# Fitting a Minibinder to an AlpA Family Regulator

The surface our binder covers is the face of a helix, along with neighboring loop and strand residues, on an AlpA family transcriptional regulator from Chromatiaceae. It mixes aromatic and aliphatic side chains with polar and positively charged ones.

Here is the target: MPTCVLRLRTVLERTGYSRSGLYARIAAGLLPRPIALGARAAAWPEHDIDAVLAAMIRGATDDELRSLVSDIHARRSNFGLGANPRALATTNVSAAQETPARLRTG

And here is the starting design, a minibinder of 85 residues: SSLNERIQSILRRFRRYLADGDKDLLKEIARDLEELARSSSDSEDAYNLREIAKMIQILLKNGSDPDYMRMVREDIIEQFEELLQ

The binder meets this surface with its third and fourth helices and the loop between them. Every structure and every verdict on binding that follows is computed, and none is measured. Each mutant is made from the best design so far and compared with it.

## 1. E51D and N62R

What happens if we shorten an acid in binder helix 3 with E51D and add a charge to the loop with N62R? The mutant ranks lower, and the starting design stays.

Binder E51 hydrogen bonds to both the backbone and the side chain of target S20, while binder N62 only grazes target A27. After the swaps, the binder cannot be placed reliably. Aspartate may be too short for those bonds, but either swap could be responsible.

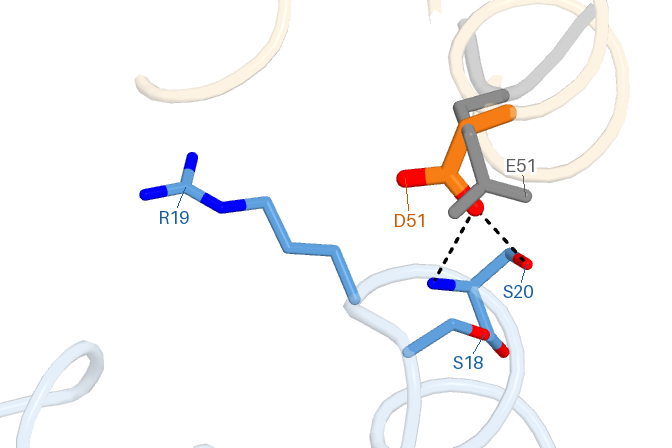
E51D beside target S18, R19 and S20, with the old side chain in gray, the new one in orange and target residues in blue. Throughout, dashed lines are the polar contacts of just the one model drawn; the text goes by what most predictions agree on, which may be fewer bonds.

## 2. R16K

Does R16K, trading one positive side chain for another in binder helix 1, make a difference? The ranking is essentially unchanged, and the swap is not kept. Neither residue has a lasting contact with the target, which probably explains the indifference.

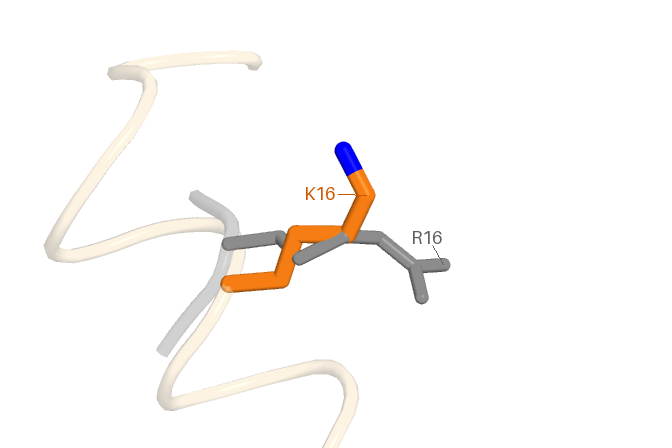
R16K, with no target residue near enough to be drawn.

## 3. M55F

How does an aromatic ring fare in binder helix 3, with M55F? It brings a predicted loss, so methionine stays.

Binder M55 rests against target R19, S20 and Y23, whereas the mutant has no dependable docking position. Both side chains are hydrophobic, so shape is the likely issue: methionine can bend among its neighbors in ways a rigid ring cannot.

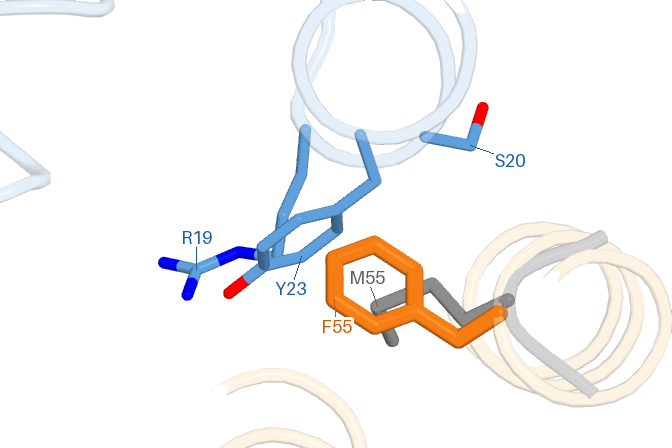
M55F laid onto the earlier design's pose, with target R19, S20 and Y23.

## 4. D75W

What about D75W, which puts a large aromatic in binder helix 4? This mutant is expected to be a weaker binder and is set aside.

Binder D75 forms a salt bridge with target R19, and it both touches and hydrogen bonds to target Y23. With tryptophan, the modelled complex becomes uncertain. Lost charge, added bulk or both could be the cause.

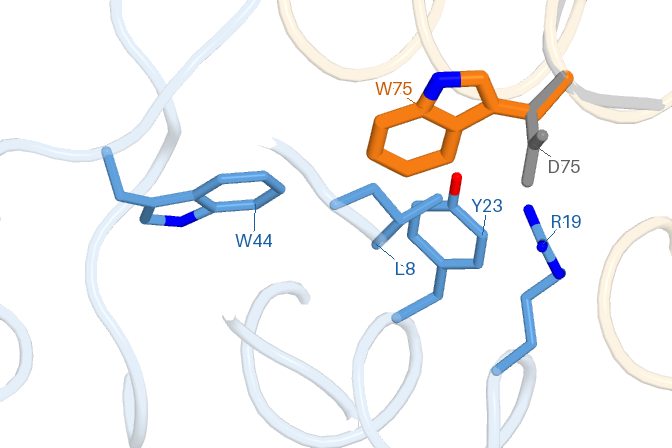
D75W laid onto the earlier design's pose, with target L8, R19, Y23 and W44.

## 5. D75L

And if the same position takes leucine, with D75L? The predicted loss is large, and aspartate stays.

Again, no trustworthy arrangement emerges. Leucine is much closer to aspartate in size, yet it can neither pair with target R19 nor hydrogen bond to target Y23. Together, the two mutants suggest that the carboxylate itself matters.

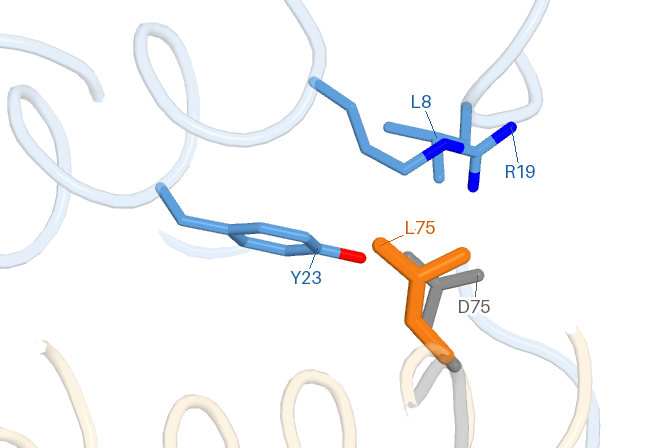
D75L laid onto the earlier design's pose, with target L8, R19 and Y23.

## 6. E51L and D65M

Suppose two binder acids turn hydrophobic, through E51L in helix 3 and D65M in the loop: what follows? The mutant ranks far lower, and neither swap is kept.

Leucine cannot make the hydrogen bonds that binder E51 offers target S20, and methionine cannot replace the salt bridge from binder D65 to target R33. The mutant's placement is unresolved. Losing these polar links is a plausible cause, though we cannot divide the blame.

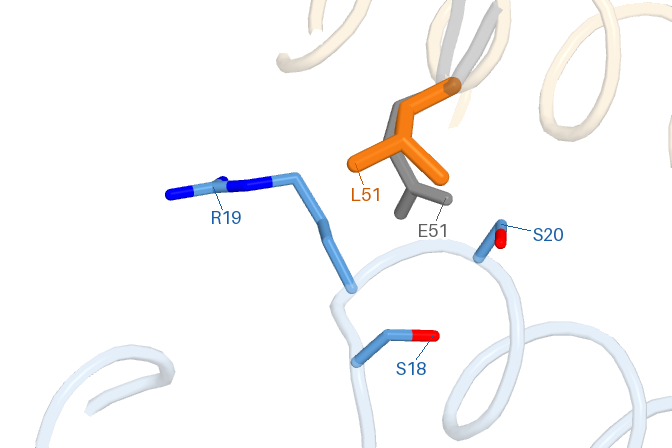
E51L laid onto the earlier design's pose, with target S18, R19 and S20.

## 7. Q79V

What does Q79V do, farther along binder helix 4? It gives a predicted loss, so glutamine remains.

Valine touches target R19 just as glutamine does, but binder M55 loses contact with target S20. A short, branched side chain may alter how the helices sit, although the contacts explain this result only in part.

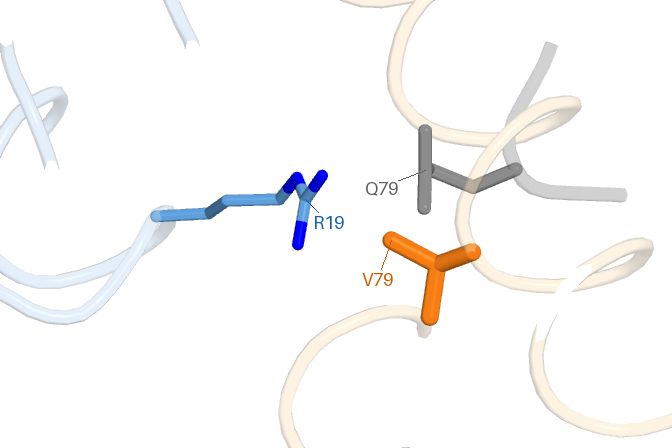
Q79V next to target R19.

## 8. K54P and M71K

Where do K54P in binder helix 3 and M71K in helix 4 leave us? We get what is expected to be a much weaker binder, and the starting design stands.

Binder K54 lies against target S20, and binder M71 against target Y23, P34 and A42. The mutant finds no convincing position. Proline tends to disrupt helices, and lysine brings a charge to a largely nonpolar patch, so either could account for the loss.

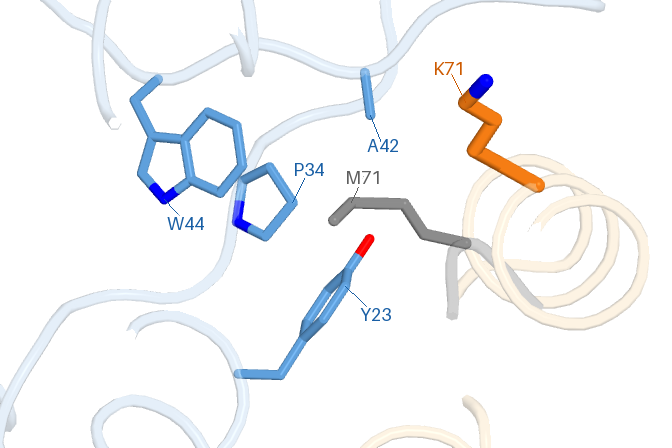
M71K with target Y23, P34, A42 and W44.

## 9. M71F

What if binder position 71 takes a ring, with M71F alone? The mutant ranks higher and becomes the best design so far.

Phenylalanine keeps methionine's contacts with target Y23, P34 and A42 and also reaches target W44. Its broad hydrophobic face probably fills this patch more fully. Notice that the same exchange ranks lower at binder position 55: a swap's value depends on its surroundings.

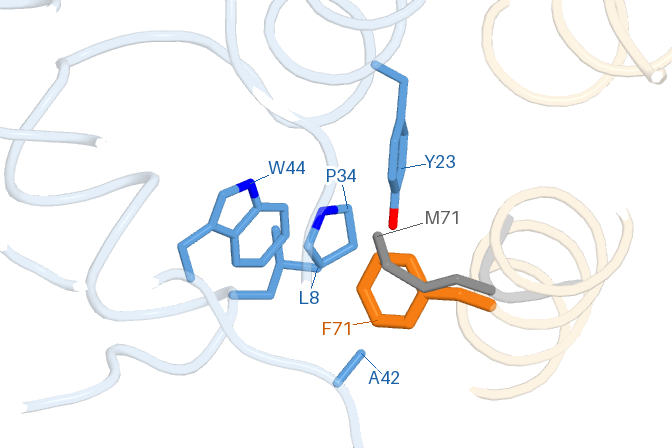
M71F with target L8, Y23, P34, A42 and W44.

## 10. S64G

What do you expect from S64G, in the loop between binder helices 3 and 4? The result is a large predicted gain, and the swap is carried forward with M71F.

Neither serine nor glycine holds a steady contact with the target. Elsewhere, binder D65 loses its salt bridge to target R33, binder Y68 its hydrogen bond to the backbone of target Y23, and binder F71 its contact with target P34. The contacts therefore do not explain the gain. Glycine allows unusual backbone angles and may ease the turn, but that is conjecture.

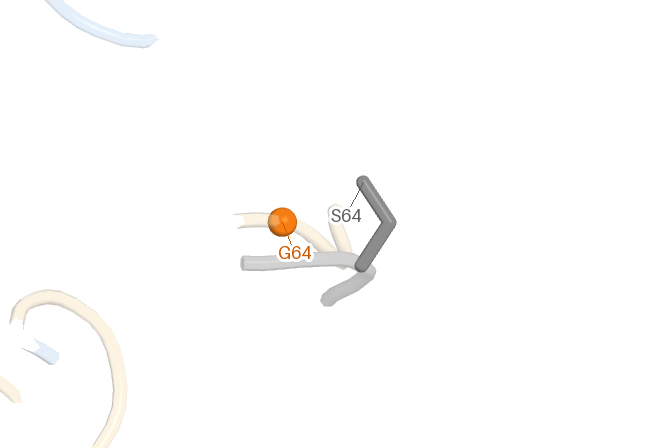
S64G, with no target residue close enough to appear.

## 11. N62G and Y68F

How does the design respond to N62G in the binder's loop together with Y68F in helix 4? It ranks higher, and both swaps join the best design so far.

Glycine gives up asparagine's faint touch on target A27. Binder Y68 by now lies against target Y23, I26, R33 and P34, and phenylalanine keeps these neighbors while adding target A27. Binder D65 regains its contact and salt bridge with target R33, while binder F71 parts from target L8 and binder D75 sits less snugly against target R19.

Dropping the hydroxyl may suit this mostly nonpolar spot, and another glycine may help the loop. Neither swap is tested alone, so the credit belongs to the pair.

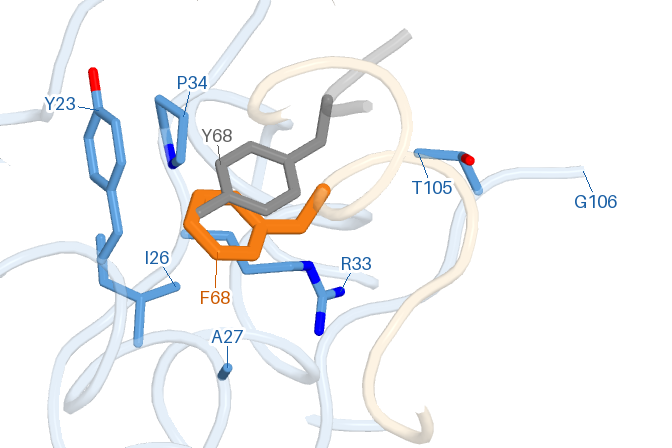
Y68F with target Y23, I26, A27, R33, P34, T105 and G106.

## 12. D65Q and F68M

What comes of pairing D65Q in the binder's loop with F68M in helix 4? A large predicted loss follows, and both are dropped.

Glutamine still touches target R33 but cannot form the salt bridge. Methionine retains target Y23, I26 and P34 while losing A27 and R33, and binder D75 settles against target R19. The missing charge, the missing ring or both probably underlie the result.

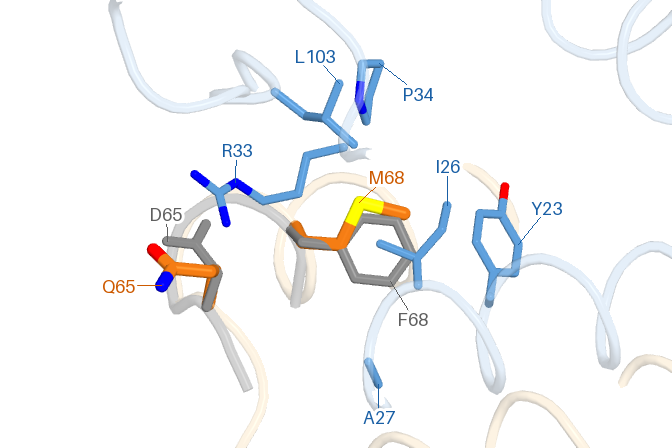
F68M and D65Q with target Y23, I26, A27, R33, P34 and L103.

## 13. F68L and D75Y

What if binder helix 4 loses one ring and gains another, through F68L and D75Y? This mutant ranks far lower and is not kept.

Leucine reaches target Y23, I26 and A27 but no longer R33 or P34. The new tyrosine leans on target R19, without aspartate's salt bridge or its links to target Y23. Binder M55 and Q79 also lose target R19, although binder F71 recovers target P34. The outcome fits the earlier losses at binder position 75, but F68L may contribute too.

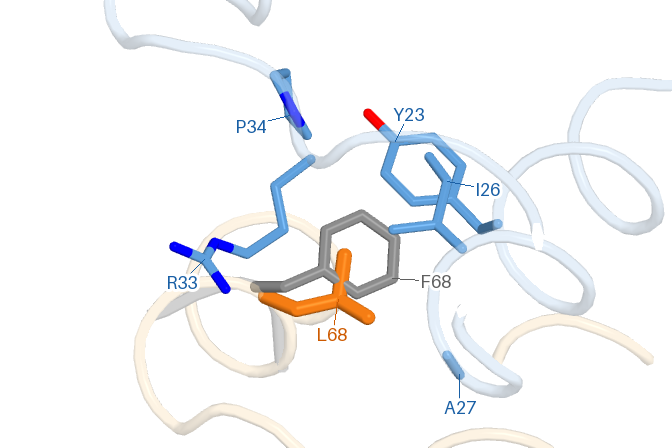
F68L with target Y23, I26, A27, R33 and P34.

## 14. E51R

How does reversing a charge in binder helix 3 with E51R play out? The mutant is expected to be a weaker binder, so glutamate stays.

In the best design so far, binder E51 hydrogen bonds to the backbone of target R19 and S20 and to the S20 side chain. Arginine instead touches target L12, E13 and G16, and the binder docks differently. Backbone amides at the start of a helix welcome a carboxylate, so glutamate probably helps fix the binder's position.

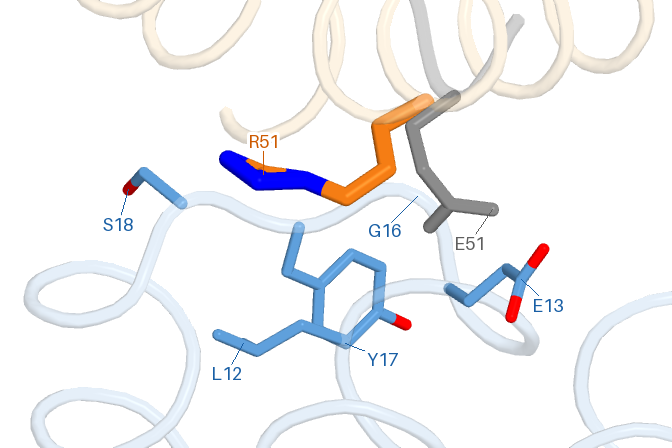
E51R with the old binder laid onto the new pose, showing target L12, E13, G16, Y17 and S18.

## 15. E51Q and D65K

And what of neutralizing that acid with E51Q while reversing the binder loop's charge with D65K? The predicted loss is large, and both acids are retained.

Glutamine touches target G16 in place of the hydrogen bonds to target R19 and S20. Lysine loses target R33, which may repel it, and finds no steady partner. The binder shifts: its M55 leaves target R19, its F68 leaves target P34, and its D75 stops hydrogen bonding to target Y23. Both acids may help align the interface, though their effects are not separated here.

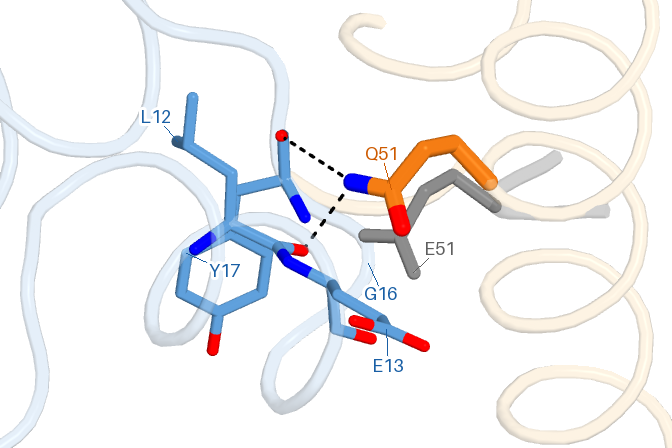
E51Q with the old binder laid onto the new pose, showing target L12, E13, G16 and Y17.

## 16. I58V

Does trimming a carbon from binder helix 3 with I58V matter? The mutant ranks about level, and isoleucine stays. Valine touches the same target residues, Y23 and A24, so the extra carbon seems to add little.

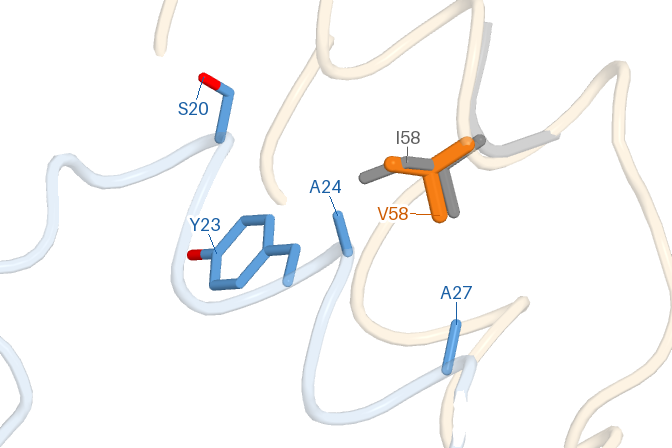
I58V with target S20, Y23, A24 and A27.

## What this target wants from a binder

The best design overall carries N62G, S64G, Y68F and M71F. It ranks far higher than the start, and its interface is predicted with confidence.

Its sequence is: SSLNERIQSILRRFRRYLADGDKDLLKEIARDLEELARSSSDSEDAYNLREIAKMIQILLKGGGDPDFMRFVREDIIEQFEELLQ

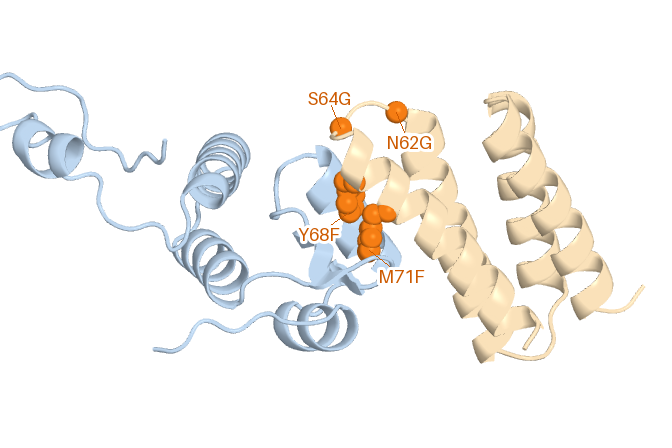
The whole final complex, with the target in pale blue, the binder in pale orange and side chains that differ from the start as orange spheres.

The predictions favor a hydrophobic center around target Y23, built from binder M55, I58, F68, F71 and V72, with binder M69 beside target A27. On the binder, they prefer methionine to a ring at 55, accept isoleucine or valine at 58, and favor phenylalanine at 71. Phenylalanine also looks best at 68, though only paired swaps support it.

Around that center, they favor binder acids: E51 at target R19 and S20, D75 between target R19 and Y23, and, less certainly, D65 facing target R33. Binder Q79 is preferred to valine beside target R19. In the binder's loop, glycine is favored at 64 and possibly at 62, even without a steady target contact.

The predictions argue against replacing those acids with hydrophobic, neutral or positive side chains, and against combining a proline in binder helix 3 with a charge in the hydrophobic center.